Side-chain recognition between an antibody Fv and a Carboxydocella nucleotidyltransferase domain

The target is a polymerase beta nucleotidyltransferase domain-containing protein from Carboxydocella, and the binder is an antibody Fv. Every structure and effect described here is predicted, and none is measured.

Starting design: VH: EVQLQQSGPELVKPGASVKISCKASGYTSTDVYMNWVKQSHGKNLEWIGLIDLDNGNTRYNQKFKGKATLTVDKSSRTAYMELLSLTSEDSAVYYCARSRVYKQFFYVWGAGTTVTVSS VL: DIQMTQTTSSLSASLGDRVTISCRASQDIGVFVHWYQQKPDGTVNLLIFYASRLYSGVPSRFSGSGSGTDYSLTISNLEQEDIATYFCQQTYSKTYTFGGGTKLEIK

Target sequence: MSKESIYSLEDIKNKLEPIFRKFGLKRAAVFGSYARKEASMSSDVDLLVLLDDTFELEKYLKFEAAVKRALKKNVDILEYRCINPVMRDDILKEAIEIYGNKRQENTPGNS

The two are predicted to dock like this:
């Protein structure tokens, strides 16, 4: 199958960064097939996110919808706190950070 | 959506082996595990192990090593569980259940396969 | 192995009641607790994952809570279709384990 819509990591970063800022994320990374450079046109984007305590159910659902709309692909969102301990080292080793760093954003959430 | 189709009930003699199957219907996802679960006489559920449907890698509950062998036919993505050296203690309903590799919960279950070991 | 204990094996309640089913882990397992419903015909469905998240298509009368070692499933406004056995599961460790189940009956 020929495809031209496999995003680069830079594409993903550029499309999602405004959303991460709007929702006040501290960090985000790509893992899975996109991080391993094994993605196909049918691959989900696996997204690792650090969310703060302002993310109650409704805020989370709005965030998820915004991410899916921006990429127009299936996105599998995993919070850092939900990384299974058995897989933690493997996931973190392959993860490629696309937002944030050790320093926390000074403005927690914005709208 | 995804449904899991398990092979039919098995009536077997002690000492024999049995191999049961589980296949997902619908379109294929990557990065999924097939899990296997034993339920004896409507009692506790016991996790047997899992297999990665793409690469065939397995992880077993230590209690079931030597009893159960998990395999996959990668082309059809059909998962199999073989139970060896059957005894009456192996009589149970065996479920397959799917999880994503990165998420551990079992979001879809098969209907179960009843294995009866008759003396 | 991490032991998951559901001390109540059987529970009777009336339609419209609020019921709470408890599950205790033998150690801190964080969010790695999931709840399943097994109907009388053997059909098993996921209800709650990561302790408190409602799975898609599950009625909002189901909710989960807890942390550390103590977890619960709550069913508000009990309905006839809720007759089932409810199991908790941990996936924190390499060997997943289930609670013994709580059978819910309607009076």
């Amino acid at each position: 199958m020929s495809k031209e819509s496999i995003y680069s990591l830079e594409d993903i970063k550029n499309k999602l960064e405004p959303i991460f800022r709007k929702f006040g994320l501290k960090r985000a990374a790509v893992f899975g097939s996109y991080a391993r450079k094994e993605a196909s046109m049918s691959s989900d984007v696996d997204l690792l996110v650090l969310l703060d305590d302002t993310f109650e159910l409704e805020k989370y659902l709005k965030f998820e919808a915004a991410v899916k709309r921006a990429l127009k692909k299936n996105v599998d969102i995993l919070e850092y706190r939900c990384i299974n301990p058995v897989m933690r080292d493997d996931i973190l080793k392959e993860a490629i950070e696309i937002y944030g760093n050790k320093r926390q954003e000074n403005t927690p959430g914005n709208s | 959506e995804v449904q899991l189709q398990q092979s039919g009930p098995e009536l077997v003699k002690p000492g024999a082996s049995v191999k049961i199957s589980c296949k997902a219907s619908g379109y294929t996802s990557t990065d999924v595990y097939m899990n296997w679960v034993k339920q004896s006489h409507g009692k506790n559920l016991e996790w047997i192990g899992l297999i990665d449907l793409d690469n065939g890698n397995t992880r077993y509950n230590q209690k079931f090593k030597g009893k159960a062998t998990l395999t996959v036919d990668k082309s059809s993505r059909t998962a199999y569980m073989e139970l060896l050296s059957l005894t009456s203690e192996d009589s149970a309903v065996y479920y397959c259940a799917r999880s994503r590799v990165y998420k551990q919960f079992f979001y879809v279950w098969g209907a179960g396969t009843t294995v009866t070991v008759s003396s | 192995d991490i032991q998951m204990t559901q001390t109540t094996s059987s529970l009777s309640a009336s339609l419209g009641d609020r019921v709470t089913i408890s599950c205790r882990a033998s150690q801190d397992i964080g969010v790695f607790v999931h709840w399943y419903q097994q109907k009388p015909d053997g059909t098993v469905n996921l209800l709650i994952f990561y302790a408190s998240r409602l799975y898609s298509g599950v009625p909002s009368r189901f909710s989960g809570s807890g942390s550390g070692t103590d977890y619960s499933l709550t069913i508000s406004n009990l309905e006839q279709e809720d007759i089932a056995t409810y199991f908790c599961q941990q996936t924190y460790s390499k060997t997943y384990t289930f609670g013994g189940g709580t059978k819910l009956e309607i009076k």

Numbering is sequential along each chain. The starting design rests its third heavy-chain loop on a partly acidic, partly nonpolar surface. Heavy-chain Arg100 and Lys103 pair with target aspartates, while heavy-chain Tyr102 lies against target Phe31, Gly32, Asp46, Met87 and Ile91. The light chain covers the target from Cys82 to Val86. Each mutant is compared with the parent sequence, meaning the best design so far.

Mutant 1. Heavy-chain D31A + light-chain F32Y removes a negative charge near target Asp46 and adds a hydroxyl to a ring lying along target Cys82 to Pro85. The predicted call for this pair is that binding is sharply down. No reliable pose emerges, so neither edit can be singled out.

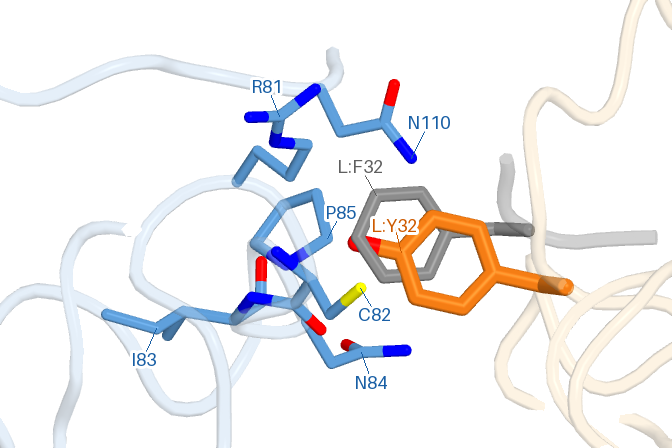
Light-chain F32Y near target Cys82 to Pro85, with the old side chain gray, the new one orange and target residues blue. Here and below, any dashes link polar atoms that lie close in one sampled model; a bond that most other predictions lack is treated as absent in the text.

Mutant 2. Heavy-chain Y33F takes the hydroxyl from a residue with no lasting target contact. Under Y33F, the computed affinity hardly moves. Phenylalanine finds no steady partner either, suggesting that the hydroxyl matters little here. The edit is not kept.

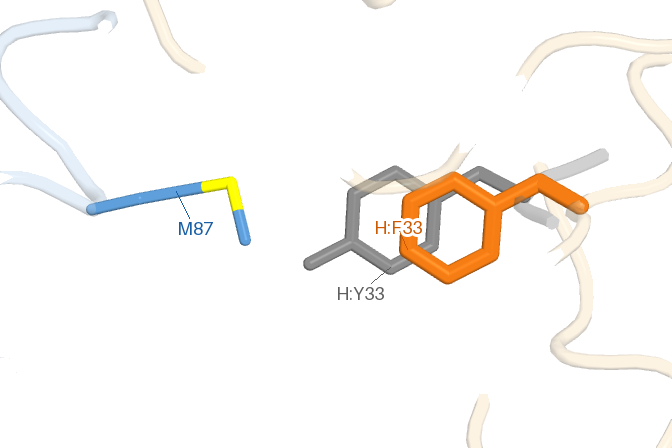
Heavy-chain Y33F with target Met87.

Mutant 3. Heavy-chain Q104Y + light-chain Y50L replaces residues touching target Asn84 and Cys82, respectively. In silico, affinity declines relative to the parent sequence. Both contacts persist, the new tyrosine reaches target Met87, and heavy-chain Ser29 and Thr30 gain hydrogen bonds. These added contacts leave the decline unexplained.

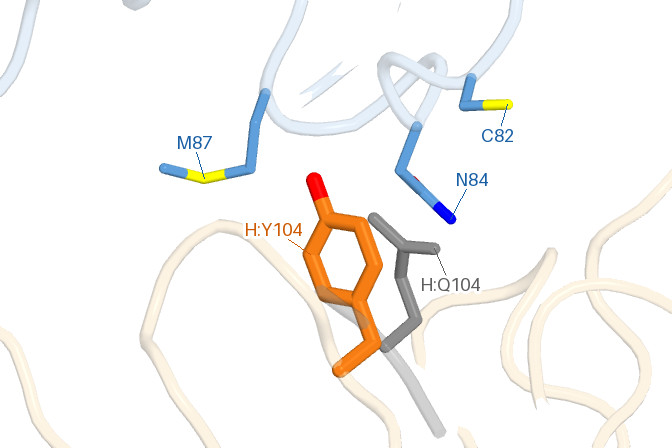
Heavy-chain Q104Y with target Cys82, Asn84 and Met87.

Mutant 4. Heavy-chain Y102R replaces the tyrosine that sits by target Phe31, Gly32 and Asp46 and hydrogen-bonds to target Arg36. Adding Y102R is expected to make binding weaker. Arginine still touches target Phe31, Met87 and Ile91 and forms a salt bridge with Glu94, but loses the Gly32 and Asp46 contacts. Poorer fit, and a like charge in place of the bond to Arg36, probably outweigh the new bridge.

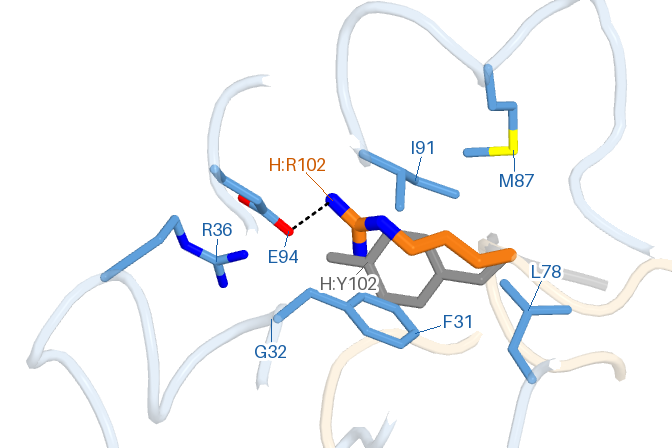
Heavy-chain Y102R with target Phe31, Arg36 and Glu94.

Mutant 5. Heavy-chain Y102L + light-chain T91K + light-chain Y92R alters that same tyrosine, a threonine whose backbone bonds to target Asn84, and a ring against target Pro85. Carrying these edits, the binder is predicted to bind far worse than the parent sequence. It cannot be placed with confidence. Losing both aromatic surfaces is a plausible cause, though the edits cannot be separated.

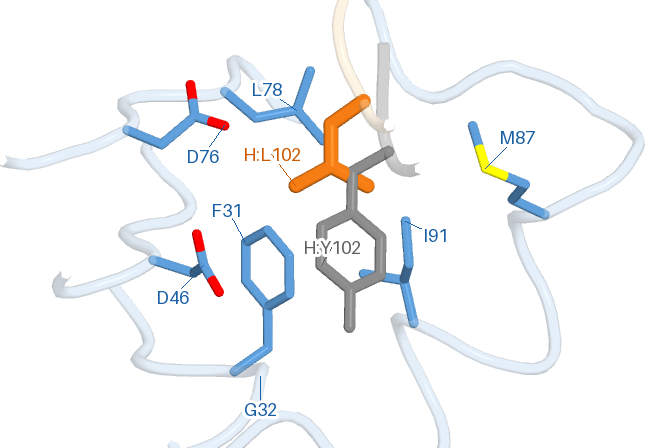
Heavy-chain Y102L with target Phe31, Asp46, Met87 and Ile91.

Mutant 6. Light-chain V31P changes a valine resting on target Cys82. For the V31P mutant, modelled affinity improves, and the edit joins the parent sequence. Proline keeps the contact, while hydrogen bonds appear from heavy-chain Ser29 to target Asp44, light-chain Arg53 to the target Phe55 backbone, and the light-chain Tyr92 backbone to target Asn84. Proline restricts backbone rotation, so it may steady the loop in a shape that seats the whole Fv better.

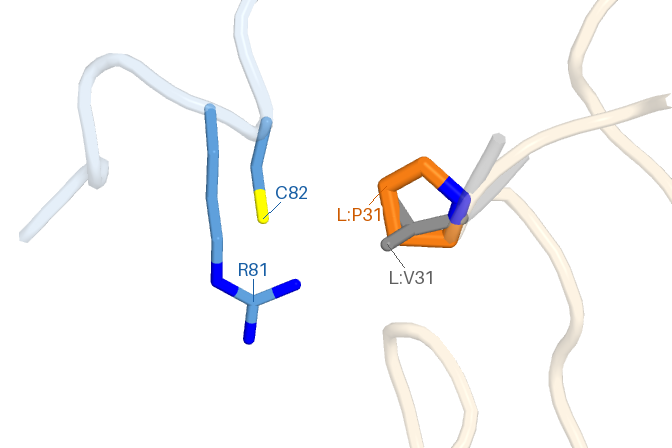
Light-chain V31P with target Arg81 and Cys82.

Mutant 7. Heavy-chain D31E + heavy-chain Y102F + light-chain Y92K lengthens the acid near target Asp46, deletes the hydroxyl bonded to target Arg36, and replaces the ring on target Pro85. Here the computed call is that binding is down. Glutamate pairs with Arg36 but remains near Asp46, phenylalanine preserves the packing without the hydrogen bond, and lysine leaves Pro85. Either lost contact could contribute.

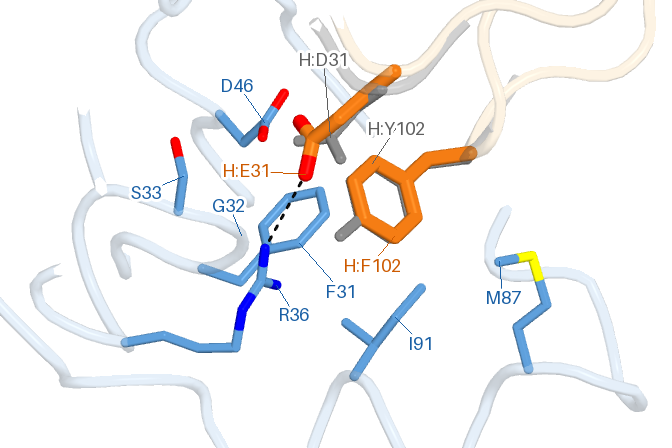
Heavy-chain D31E + Y102F with target Phe31, Arg36 and Asp46.

Mutant 8. Light-chain R53Y replaces an arginine that pairs with target Glu79, bonds to the Phe55 backbone and leans on Tyr60, albeit near target Arg81. Under R53Y, predicted affinity moves downward. Tyrosine hydrogen-bonds to Glu79 and Arg81 but gives up Phe55 and Tyr60, and light-chain Leu54 parts from target Leu57. The salt bridge and longer reach seem worth more than relief from a neighboring positive charge.

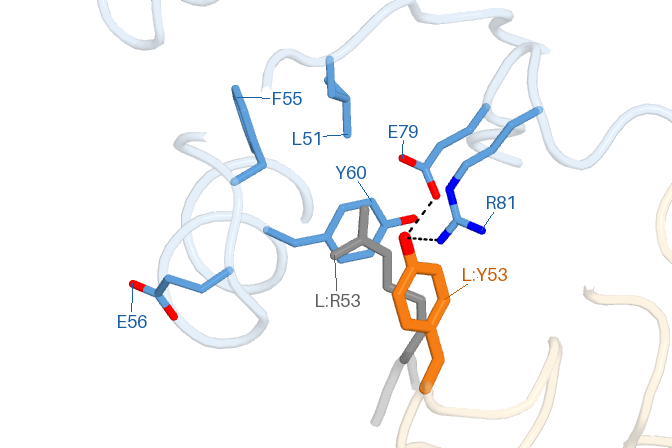
Light-chain R53Y with target Phe55, Tyr60, Glu79 and Arg81.

Mutant 9. Heavy-chain Y27N + heavy-chain K103P + light-chain K94S changes residues that meet target Ser42, Asp76 and Ile77, and Val86, respectively. In silico, affinity falls far below that of the parent sequence. No dependable pose is found. Proline cannot pair with Asp76 and may distort the loop, although the other edits may share the blame.

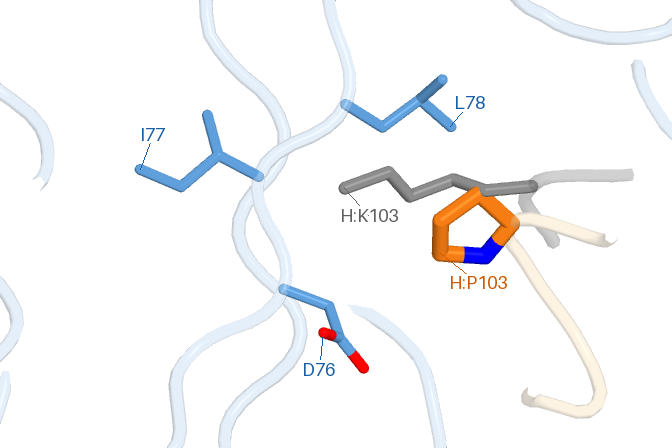
Heavy-chain K103P with target Asp76, Ile77 and Leu78.

Mutant 10. Heavy-chain T30S + light-chain F32Q trims a threonine grazing target Ser40, Ser42 and Ser43 and replaces the ring along target Cys82 to Pro85. Adding the pair is expected to make binding tighter, and both edits are carried forward. Serine remains peripheral, while glutamine bonds to the Cys82 backbone and lies against Asn84. Target Asn84 gains a hydrogen bond from heavy-chain Gln104 and loses one from light-chain Tyr92. An amide may suit this stretch because it can satisfy backbone groups that a phenyl ring only covers.

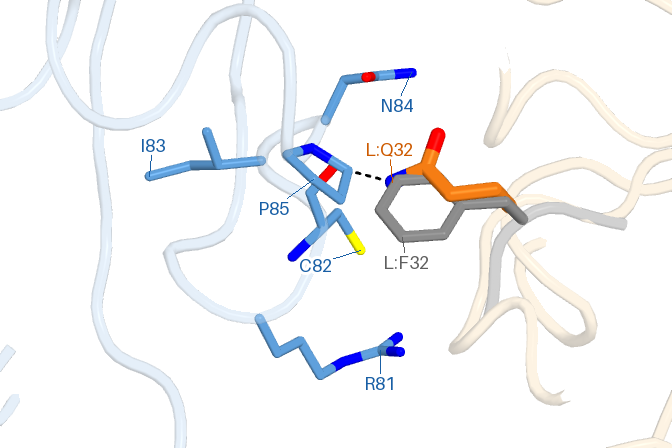
Light-chain F32Q with target Cys82, Ile83, Asn84 and Pro85.

Mutant 11. Heavy-chain Y102M + light-chain Y50M + light-chain R53F replaces the ring by target Phe31, the ring on target Leu78 and Cys82, and the partner of target Glu79. Carrying these edits, the modelled binder binds far worse than the parent sequence. Its placement is uncertain, perhaps because aromatic packing and a salt bridge are removed together.

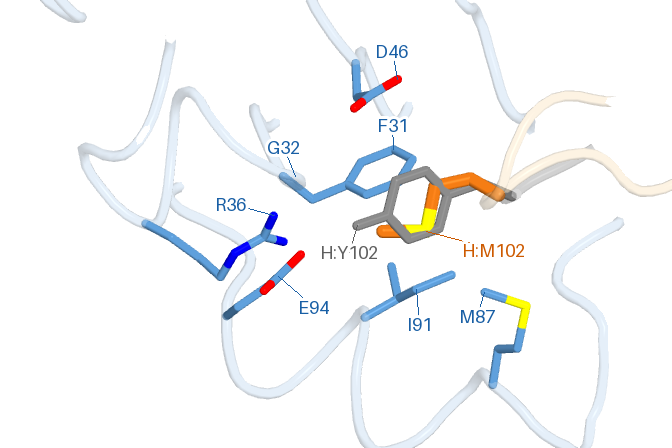
Heavy-chain Y102M with target Phe31, Arg36, Met87 and Ile91.

Mutant 12. Light-chain V33L + A51V + Y55R changes three residues with no steady hold on the target. For this mutant, computed affinity improves, and all three enter the parent sequence. The arginine just brushes target Leu61 and the other two still lack steady contacts, while heavy-chain Gln104 and light-chain Lys94 lose packing on target Asn84 and Val86. The contacts do not explain the gain, though better internal support of the loops is possible.

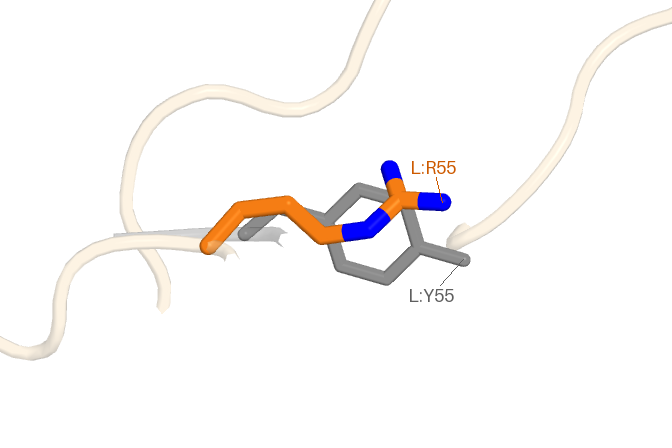
Light-chain Y55R, with no target residue near enough to be drawn.

Mutant 13. Heavy-chain S29E + Y102R replaces the hydrogen-bond partners of target Asp44 and Arg36. The predicted call is that binding is down. Each new side chain faces a like charge, and heavy-chain Ser30 loses its backbone bond to target Ser42. New salt bridges, from heavy-chain Arg102 to target Glu94 and heavy-chain Asp31 to target Arg36, apparently fail to compensate.

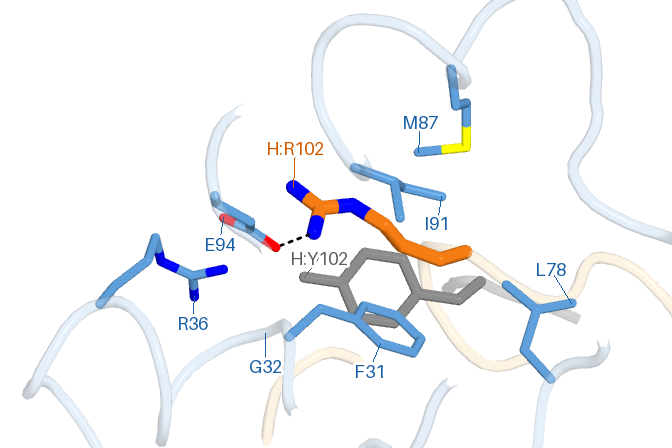
Heavy-chain Y102R with target Arg36, Met87, Ile91 and Glu94.

Mutant 14. Heavy-chain Y102D + light-chain L54D + light-chain T91N alters the ring on target Phe31 and Ile91, a leucine against target Leu57 and Leu61, and a backbone partner of target Asn84. Under these edits, modelled affinity moves steeply downward. No trustworthy pose results. The cost of stripping water from two carboxylates beside nonpolar surfaces is a likely factor.

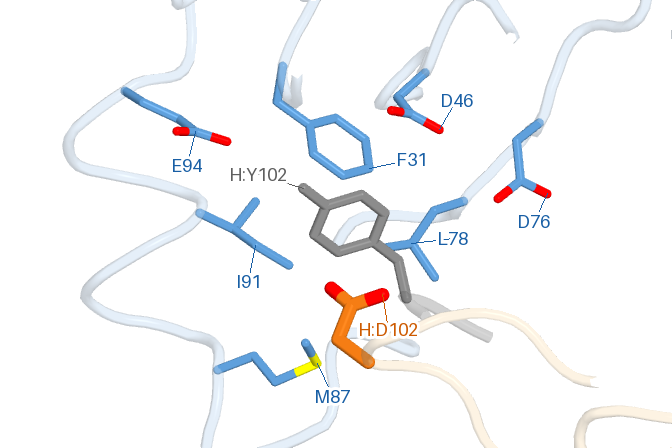
Heavy-chain Y102D, laid onto the parent sequence's pose, with target Phe31, Asp46 and Ile91.

Mutant 15. Heavy-chain K103S + light-chain F49Y + light-chain Y92F changes the lysine paired with target Asp76, a framework ring skimming target Tyr60, and the ring on target Pro85. In silico, affinity is about on par with the parent sequence, which stays unchanged. Serine hydrogen-bonds to Asp76, the new tyrosine remains marginal, and phenylalanine keeps Pro85 while bonding through its backbone to target Asn84. The lysine's charge may be dispensable, unless the other edits offset its loss.

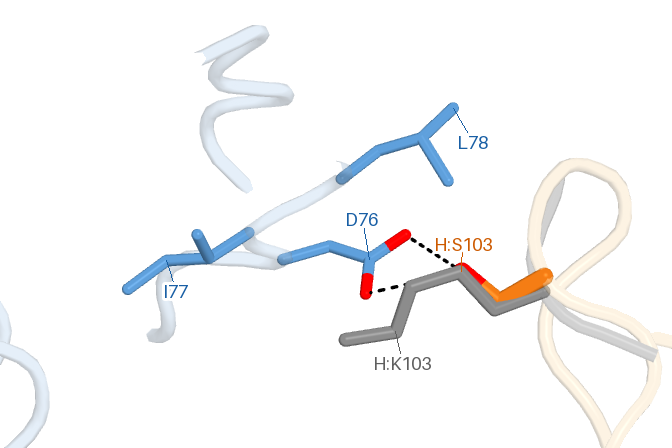
Heavy-chain K103S with target Asp76, Ile77 and Leu78.

Mutant 16. Heavy-chain S30T restores the original threonine where serine makes a backbone-to-backbone bond with target Ser42. Adding S30T is predicted to leave binding much the same, and serine is retained. Threonine only grazes target Ser42 and Ser43. This indifference suggests that light-chain F32Q supplies most of the gain in mutant 10.

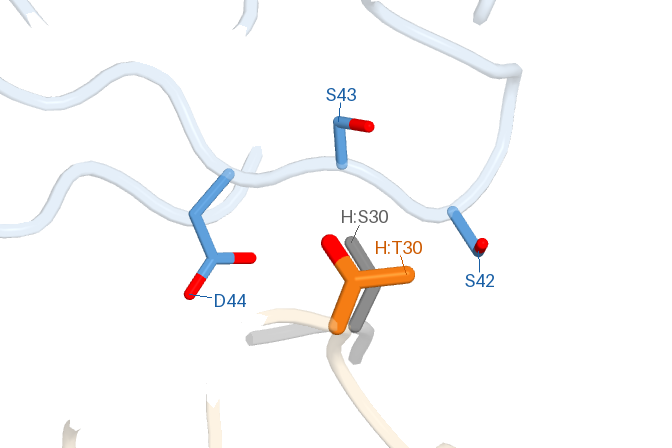
Heavy-chain S30T with target Ser42, Ser43 and Asp44.

Mutant 17. Heavy-chain Y102R + light-chain Q32D replaces side chains bonded to target Arg36 and the target Cys82 backbone. Carrying both, the binder is computed to bind far worse than the parent sequence. Arginine again sits near target Arg36 and Glu94, while aspartate, which has no side-chain hydrogen to donate, scarcely reaches target Cys82 and Asn84. The drop exceeds that for Y102R alone in an earlier parent sequence, hinting that the amide matters.

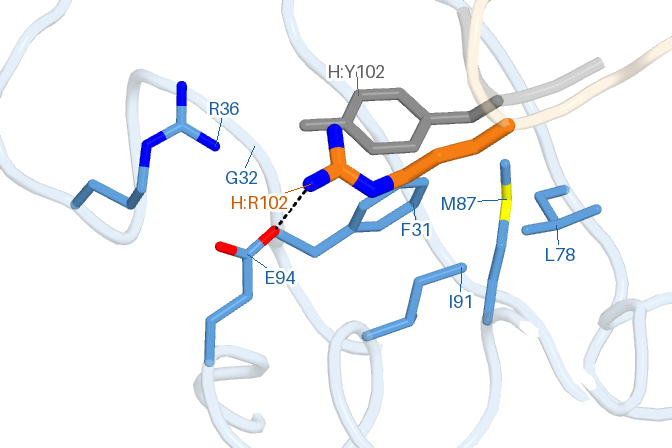
Heavy-chain Y102R with target Phe31, Gly32, Arg36 and Glu94.

Mutant 18. Heavy-chain T28R + R100F + Y102F changes a threonine at the edge of target Ser42, the arginine bridging target Asp44, Asp46 and Asp76, and the tyrosine bonded to target Arg36. For this mutant, predicted affinity declines greatly. The pose shifts, heavy-chain Phe100 hardly meets Asp76, and heavy-chain Ser29 and Ser30 lose their hydrogen bonds. Heavy-chain Phe102 keeps nonpolar packing but has no bond to Arg36. Removing the charge that serves the whole acidic cluster is a probable cause, though it is not isolated.

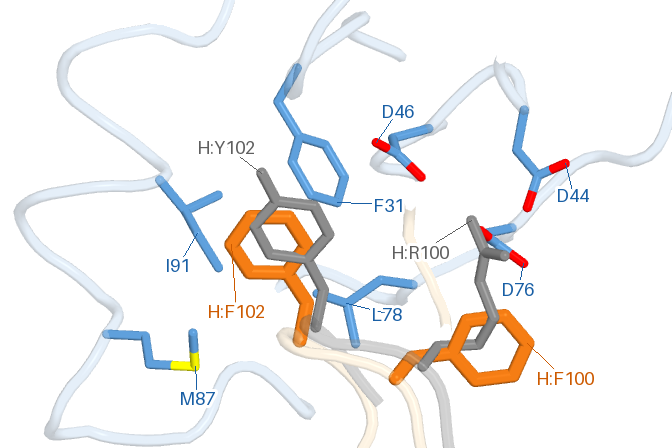
Heavy-chain R100F + Y102F with target Phe31, Asp44, Asp46 and Asp76.

The best design overall is mutant 12, which carries heavy-chain T30S and light-chain V31P + F32Q + V33L + A51V + Y55R. Its interface is modelled with confidence, and it is predicted to bind far better than the starting design.

Final design: VH: EVQLQQSGPELVKPGASVKISCKASGYTSSDVYMNWVKQSHGKNLEWIGLIDLDNGNTRYNQKFKGKATLTVDKSSRTAYMELLSLTSEDSAVYYCARSRVYKQFFYVWGAGTTVTVSS VL: DIQMTQTTSSLSASLGDRVTISCRASQDIGPQLHWYQQKPDGTVNLLIFYVSRLRSGVPSRFSGSGSGTDYSLTISNLEQEDIATYFCQQTYSKTYTFGGGTKLEIK

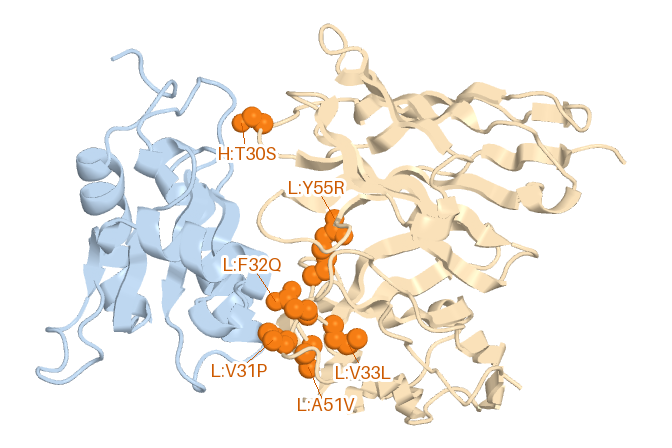
The final complex, with the target pale blue, the binder pale orange and side chains that differ from the start as orange spheres.

In the heavy chain, the predictions favor arginine at 100 facing target Asp44, Asp46 and Asp76, and tyrosine at 102, whose ring meets target Phe31 and Ile91 while its hydroxyl reaches Arg36. Every mutant lacking that tyrosine fares worse, although only arginine is tested alone. Serine appears to suit position 29, serine or threonine serves at 30, and position 103 seems to need only a polar partner for target Asp76.

In the light chain, they favor proline at 31 and glutamine at 32 against target Cys82, and arginine at 53 beside target Glu79. Less directly, they support aromatic rings at 50 and 92, leucine at 54 against target Leu57 and Leu61, and light-chain Leu33, Val51 and Arg55 as a group. They weigh against trading hydrogen bonds for like-charge pairs, setting acids against nonpolar patches, and assuming that more contacts make a better design.